The target is a PadR-family transcriptional regulator from Actinomycetes, and the binder is a nanobody.

Target sequence: MSGRKDIVVAENAGGMLTQLRKGVLEYCVLRHLDDKPAYGLELANLLSDQGLIAHGGSLYPLLTRLRTQGLVETFWEESESGPPRRYYRQTAEGHTALRKFCTEWRDFTSKVDKLMEGIAS

Starting binder sequence: EVQLQASGGGLVQAGGSLRLSCAASGSDFLINSMAWYRQSPGKERELVAKSSDELIIYADSVKGRFTISNDAAKNTVDLQMNSLKPEDTAVYYCNAVFYLVGAEEEGPREVWGQGTQVTVSS

Structure prediction before any mutation:
């Protein structure tokens, strides 16, 4: 008799790309907010259209972390055709964090790209 | 306000296949994950498979035979059940975890479907 009742087997959704995206998605959100404030549904659609998330609800844990870190804040704005919308905008700290990330990302990817030179794609 | 509609159950002989489908509907919500659970008479409801952006999870007893898949744009999740056995006989329940737009600080919400009977005869 198996003593493994309630044991489940987990598989990574989206494979290798899911692992590569971890830790980066928050800065992708900050990048979108660098241009202008956005409301949650708009951000979810943008990330989904870019293939960065599949389920729109995956956005909200990211936004919660960004708010807790003080990198984004919210405000309410009236909508032309519906209830008021909660908008997210980048804080001064968020602006700084994005630039620091971009610098570190450029350095890291340059090193990785150099190592990967010559591999046929 | 968010509701789940499941379909696809029925009677099938051992070794056969069935496909279950579940759709979430409502206003101003965003799905975080969707899942299938099942419950046999006299037993507790158990997870069969779960799909989220980060993980796909299967119960050990169905791995290799069942495949969960989703269409996030339509808020649907399907369960392809192959090589069915009599012990797969159960009521299958769709489950979704979601956020209400504008009420995100309240945290994720959960909703269950009505259940659909799957009967596997020997």
């Amino acid at each position: 008799m198996s003593g493994r009742k309630d044991i489940v087997v987990a598989e990574n959704a989206g494979g290798m790309l899911t692992q590569l995206r971890k830790g980066v998605l928050e800065y992708c959100v900050l990048r979108h907010l660098d241009d202008k404030p956005a409301y949650g549904l708009e951000l979810a659609n943008l990330l989904s259209d870019q293939g960065l998330i599949a389920h729109g609800g995956s956005l909200y844990p990211l936004l919660t972390r960004l708010r807790t870190q003080g990198l984004v804040e919210t405000f309410w704005e009236e909508s032309e055709s519906g209830p008021p919308r909660r908008y997210y905008r980048q804080t001064a700290e968020g602006h700084t964090a994005l630039r620091k990330f971009c610098t570190e990302w450029r350095d890291f990817t340059s090193k990785v790209d150099k190592l990967m030179e010559g591999i046929a794609s | 306000e968010v509701q789940l509609q499941a379909s696809g159950g029925g009677l099938v002989q051992a070794g056969g296949s069935l496909r279950l489908s579940c759709a979430a509907s409502g206003s101003d919500f965003l799905i975080n994950s969707m899942a299938w659970y099942r419950q046999s008479p006299g037993k507790e409801r158990e997870l069969v498979a779960k799909s989220s952006d980060e993980l796909i999870i299967y119960a050990d007893s169905v791995k290799g035979r069942f495949t969960i898949s989703n269409d996030a744009a339509k808020n649907t999740v399907d369960l392809q059940m192959n090589s069915l056995k009599p012990e797969d006989t159960a009521v299958y329940y769709c489950n979704a975890v979601f956020y209400l737009v504008g009420a995100e600080e309240e945290g994720p919400r959960e909703v269950w479907g009505q259940g659909t009977q799957v009967t596997v005869s020997s």

Structures and outcomes alike are computed from models of the interface, not measured by experiment. Residues are numbered sequentially along each chain.

## Round 1: Leu30Tyr and Ala59Phe

This pair is disfavored by the calculation. In the starting design, binder Leu30 in CDR1 sits against target Leu41, Gly56 and Tyr60, while Ala59 in CDR2 only grazes target Ile7 and Val8. Neither new ring settles into a reliable modelled position. Both substitutions add bulk, which may be hard to fit, but the pair cannot show which one costs more. The starting design remains the running best.

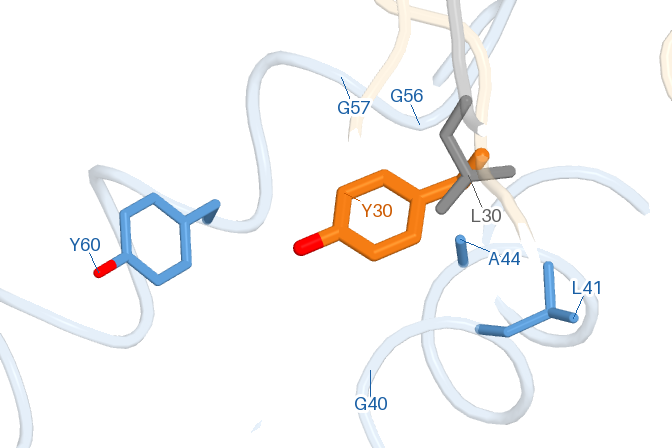
Binder Leu30Tyr, old side chain gray and new one orange, near target Leu41, Gly56 and Tyr60 in blue. Only one of the repeated predictions is pictured each time, with dashes for its possible hydrogen bonds; the description keeps to bonds found in a majority of the models.

## Round 2: Ser52Pro and Ile56Phe

Together, these CDR2 substitutions are expected to reduce affinity, and they are dropped. Binder Ile56 shares a backbone-to-backbone hydrogen bond with target Glu11 and rests its side chain on Ala13. Ser52 merely grazes Ala13 and His55. The variant's contacts cannot be placed with confidence, so the contacts do not say whether the proline, the larger ring or both cause the loss.

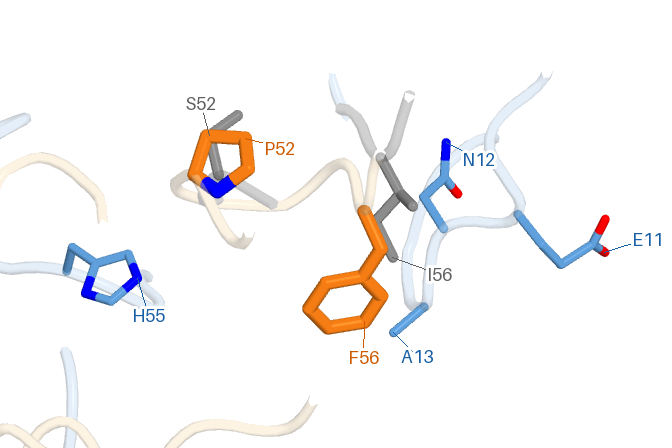
Binder Ser52Pro and Ile56Phe beside target Glu11, Ala13 and His55.

## Round 3: Tyr99Ile

The calculation disfavors this single substitution in CDR3. Binder Tyr99 lies against target Tyr60, a helix residue; the model gives no dependable placement for Ile99. Isoleucine keeps the hydrophobic character but lacks the aromatic ring, a plausible reason for the loss. Tyr99 stays in the running best.

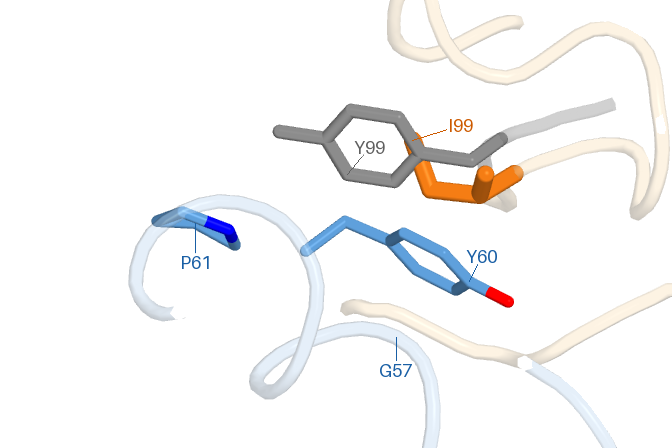
Binder Tyr99Ile near target Gly57, Tyr60 and Pro61.

## Round 4: Leu30Ser and Tyr58Arg

Affinity is expected to fall with this pair. Leu30 again gives up its place against target Leu41, Gly56 and Tyr60, this time to a small polar side chain. At Tyr58 in CDR2, the existing link is a backbone-to-backbone hydrogen bond with target Val9. Neither replacement has a trustworthy modelled pose. Losing Leu30's hydrophobic surface may contribute, though the arginine could matter as much. The running best is unchanged.

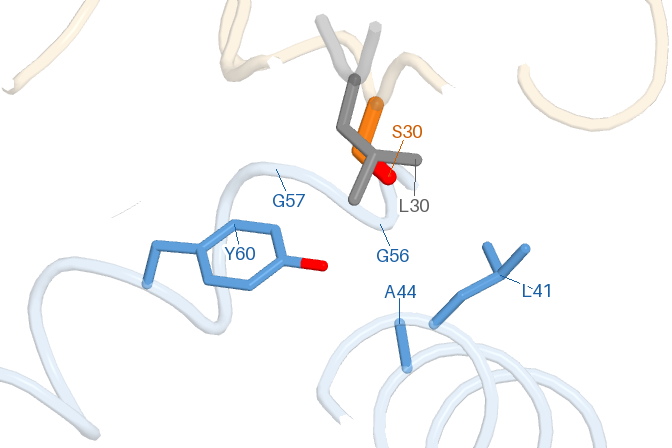
Binder Leu30Ser near target Leu41, Gly56 and Tyr60.

## Round 5: Ile31Ser and Ile57Trp

The calculation disfavors this combination too. Binder Ile31 in CDR1 covers target His55 and forms a backbone-to-backbone hydrogen bond with Gly57; Ile57 in CDR2 lies on Val8 and Ala10 of a target strand. One substitution removes hydrophobic bulk and the other adds it. With both new positions uncertain, their effects cannot be separated, and both are set aside.

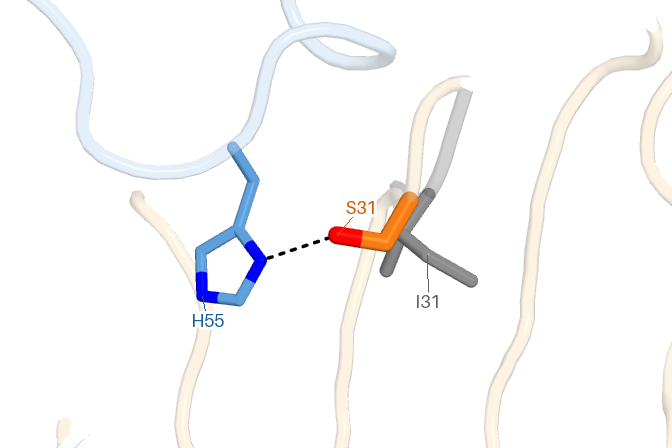
Binder Ile31Ser beside target His55.

## Round 6: Tyr58Trp and Gly102Asn

This pair is favored by the calculation and carried forward. Trp58 keeps the backbone hydrogen bond with target Val9 and adds contact with Glu11. In CDR3, Gly102 had only grazed target Trp76 and Arg86; Asn102 lies against Trp76, and its side chain hydrogen-bonds to the backbone of Arg86. A polar side chain where glycine had none may help, but the pair shares the credit.

Elsewhere, binder Glu104 gains a salt bridge with target Arg67 but loses its hydrogen bond to Tyr60. Ile31 loses its packing on His55, and Asp53 its hydrogen bond to that residue's side chain.

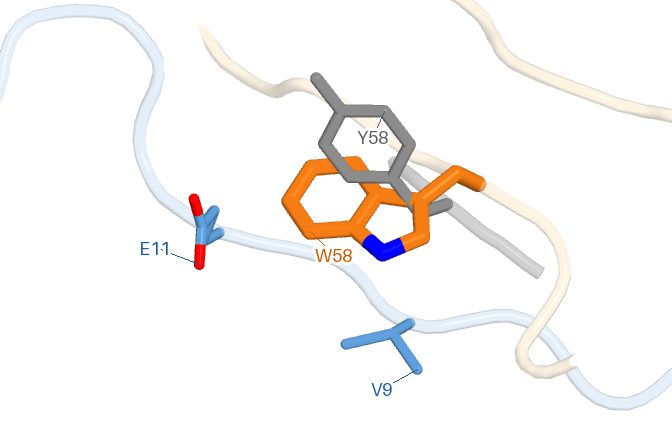
Binder Tyr58Trp with target Val9 and Glu11.

## Round 7: Asp53His

A large loss of affinity is expected from this one substitution. Binder Asp53, in CDR2, hydrogen-bonds to the backbone of target Ala54 and His55 and to the side chain of Ser58, while also packing against all three. His53 has no reliable modelled position. Histidine is larger and lacks aspartate's negative charge, so it is probably a poor substitute in this polar site. Asp53 is retained.

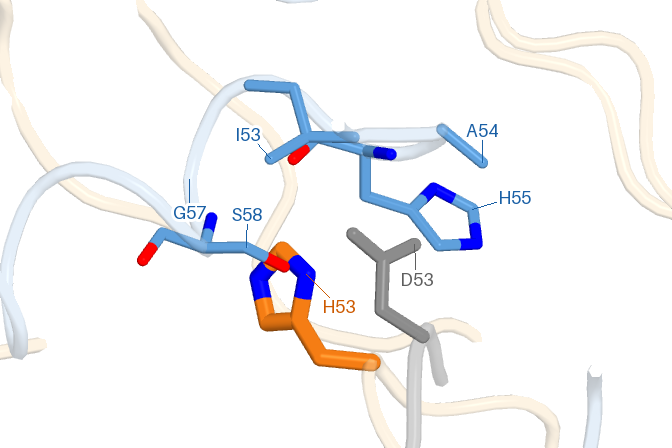
Binder Asp53His, laid onto the earlier design's pose, near target Ala54, His55 and Ser58.

## Round 8: Asp53Ile and Asn102Met

The calculation strongly disfavors this pair. Ile53 cannot make the side-chain hydrogen bonds that Asp53 makes to target Ala54, His55 and Ser58, and Met102 likewise cannot replace Asn102's bond to the backbone of Arg86. Loss of polar side chains is a reasonable explanation, though its division between the two sites is unknown and the new poses are unclear. Neither substitution is kept.

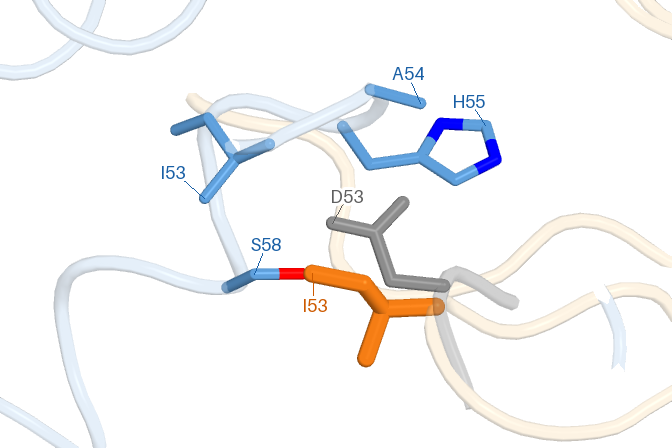
Binder Asp53Ile, laid onto the earlier design's pose, near target Ala54, His55 and Ser58.

## Round 9: Ile31Leu and Tyr99Gln

Reduced affinity is expected here. In the running best, Ile31 holds its backbone-to-backbone hydrogen bond with target Gly57, and Tyr99 now covers Gly57, Tyr60 and Pro61. The variant's contacts are not resolved. Glutamine lacks tyrosine's aromatic ring, which may explain part of the loss, but the leucine came with it. The running best stands.

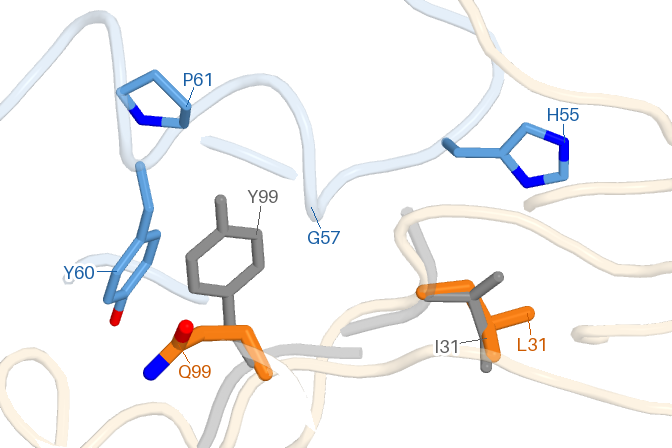
Binder Ile31Leu and Tyr99Gln near target His55, Gly57, Tyr60 and Pro61.

## Round 10: Asn32Asp and Asn102Ser

This pair is strongly disfavored by the calculation. Binder Asn32 in CDR1 touches target Gly57 and hydrogen-bonds to its backbone; Asn102 packs on Trp76 and hydrogen-bonds to the backbone of Arg86. Asp32 introduces a negative charge, while Ser102 is shorter. Either change could hurt, and with no dependable pose, the contacts cannot apportion the loss. Both asparagines remain.

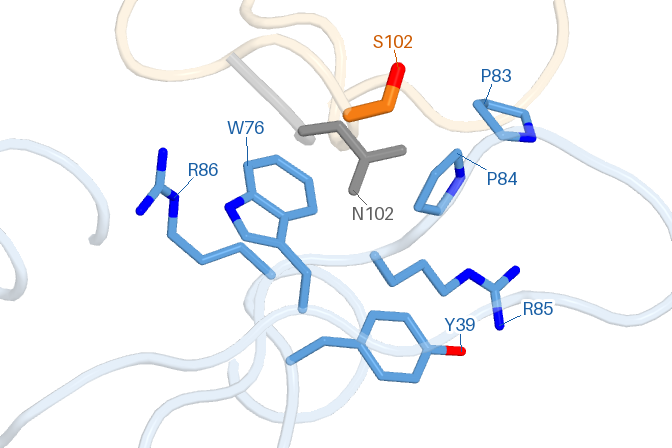
Binder Asn102Ser near target Trp76, Arg85 and Arg86.

## Round 11: Trp58Tyr

Reverting this CDR2 position is expected to leave affinity about the same. Trp58 had bonded through its backbone to target Val9 and packed on Glu11; Tyr58 only grazes Val8. Binder Ile31 regains contact with His55, but Glu54 loses its backbone hydrogen bond with Ala13, and Glu104 its salt bridge with Arg67. The listed losses exceed the gain, so contacts alone do not explain the near tie. Trp58 remains in the running best.

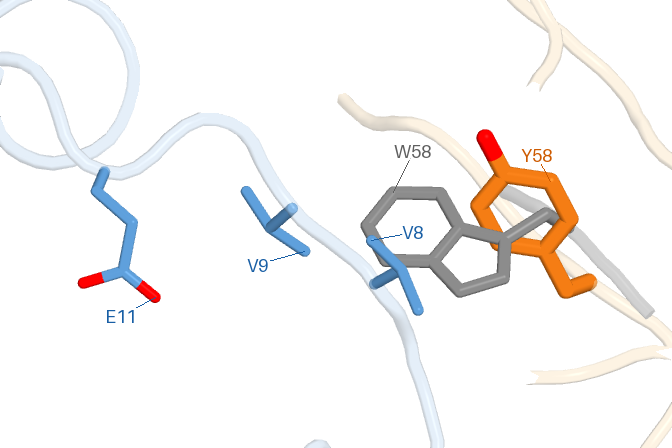
Binder Trp58Tyr with target Val8, Val9 and Glu11.

## Round 12: Asp28Gly and Asn32Tyr

The calculation favors this CDR1 pair, which joins the running best. Binder Asp28 had grazed target Tyr39 and Leu41, and Gly28 makes no steady contact. Tyr32 gives up Asn32's hydrogen bond to the Gly57 backbone but packs on both Gly57 and Ser58. Ile31 also regains contact with His55. The larger aromatic surface of Tyr32 may help, although Asp28Gly was not tested separately.

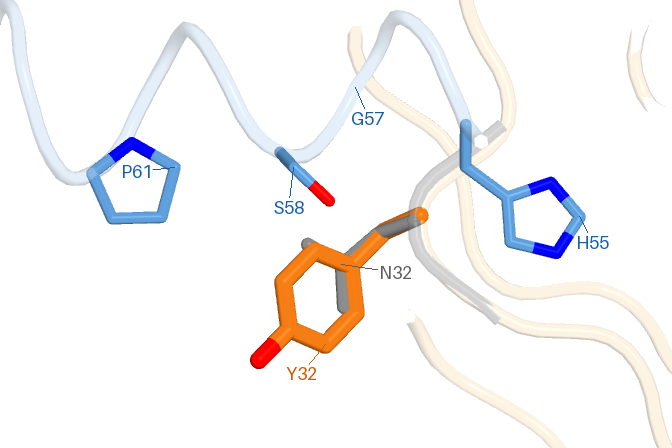
Binder Asn32Tyr near target His55, Gly57, Ser58 and Pro61.

## Round 13: Gly107Val

This single CDR3 substitution is expected to enhance affinity and is carried forward. Neither Gly107 nor Val107 steadily touches the target, so any benefit is presumably indirect.

Nearby, the binder's Glu106 gains packing on target Tyr60 and a salt bridge with Arg67, while Glu104 gains a hydrogen bond from its backbone to Arg86. In exchange, Glu104 loses its contacts with Tyr60 and Tyr88, and Asn70 leaves His55.

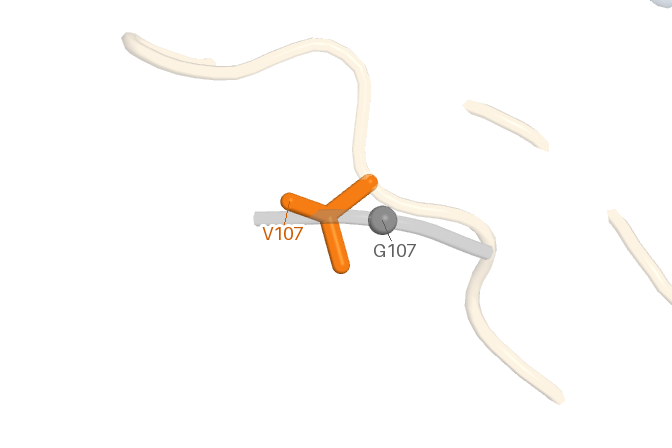
Binder Gly107Val, with no target residue close enough to be drawn.

## Round 14: Ile31Leu and Ser52Pro

Affinity is expected to decrease with this pair. Leu31 keeps the backbone hydrogen bond with target Gly57 but loses Ile31's packing on His55; Pro52 still grazes His55 but no longer Ala13. Binder Glu54 gains a salt bridge with target Arg21. Against that, Tyr32 leaves Pro61, Asp53 no longer packs on His55, and Ala72 leaves Ala54. This thinner packing may explain the result, without assigning it to either substitution. The running best is kept.

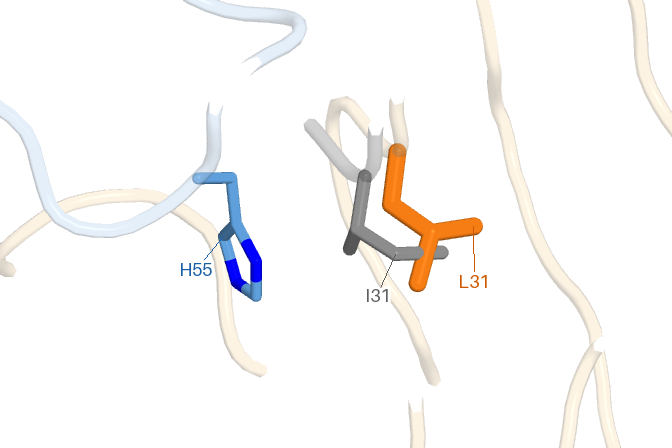
Binder Ile31Leu beside target His55.

## Round 15: Ile56Thr and Ala103Ser

The calculation finds this pair about neutral, and it is not adopted. Thr56 preserves the backbone-to-backbone hydrogen bond with target Glu11 but loses the packing on Ala13. Ser103 preserves the hydrogen bond from the binder's backbone to Arg86. Retention of both backbone links fits the small net effect, though opposing contributions could be hidden within the pair.

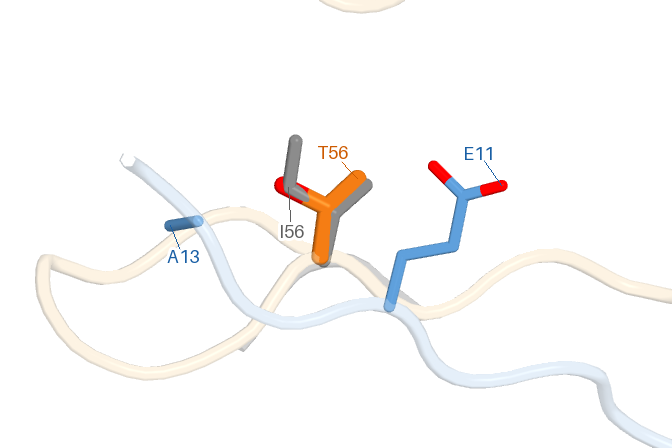
Binder Ile56Thr near target Glu11 and Ala13.

## Round 16: Tyr32Asp and Trp58Tyr

A large reduction in affinity is expected from this pair. Asp32 still touches target Gly57 but loses Tyr32's contacts with Ser58 and Pro61. Tyr58 grazes Val8 in place of Trp58's backbone hydrogen bond with Val9. Replacing an aromatic ring with a small charged side chain may account for much of the loss, since Trp58Tyr alone was about neutral in an earlier background. Neither substitution is kept.

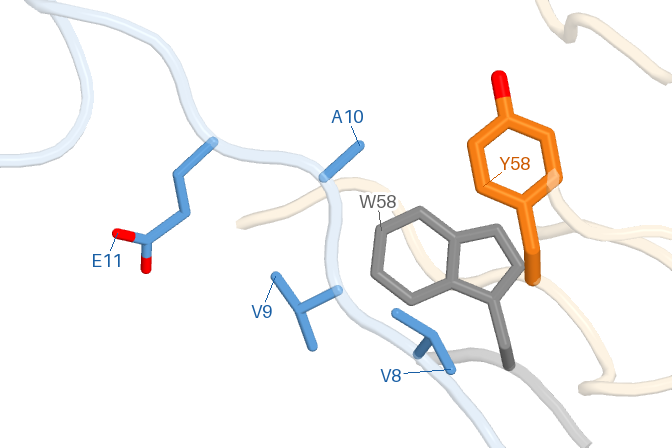
Binder Trp58Tyr near target Val8, Val9 and Glu11.

## The best design

The overall best is the design reached in round 13, carrying Asp28Gly, Asn32Tyr, Tyr58Trp, Gly102Asn and Gly107Val. The calculation favors it by a large margin over the starting design.

Final binder sequence: EVQLQASGGGLVQAGGSLRLSCAASGSGFLIYSMAWYRQSPGKERELVAKSSDELIIWADSVKGRFTISNDAAKNTVDLQMNSLKPEDTAVYYCNAVFYLVNAEEEVPREVWGQGTQVTVSS

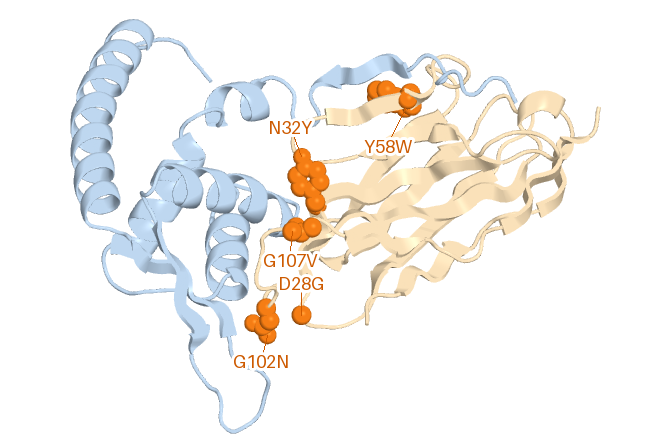
The whole final complex, with the target pale blue, the binder pale orange and the changed side chains as orange spheres.

## What this target wants from a binder

The predictions favor a compact hydrophobic and aromatic surface over the target's helices. Leu30 covers Leu41, Ala44, Gly56 and Tyr60; both replacements tried there sat in disfavored pairs. Tyr99 covers Gly57, Tyr60 and Pro61, and an aromatic side chain is the safer choice, since isoleucine alone was disfavored. Tyr32 looks useful against Gly57, Ser58 and Pro61, whereas aspartate there appeared only in strongly disfavored pairs. Ile31 is best kept to cover His55, though its replacements were never isolated.

Asp53 is the clearest polar requirement. It reaches Ala54, His55 and Ser58, and histidine alone brought a large predicted loss. Along the target strand from Ile7 to Ala13, CDR2 and its neighbors bind largely through their backbone, so preserving the loop's shape is prudent. Position 58 tolerates tryptophan or tyrosine, and threonine at 56 looks tolerable.

Near Arg67 and Arg86, acidic side chains suit the target's positive charge, as Glu106 shows in the final model. Asn102 arrived in a favored pair, but its own contribution remains unproven, and its earlier contacts are not among those of the final model. Val107 shows that a residue without steady target contact can still matter. The main things to avoid are replacing Asp53, stripping the ring from position 99, and placing a negative charge at position 32.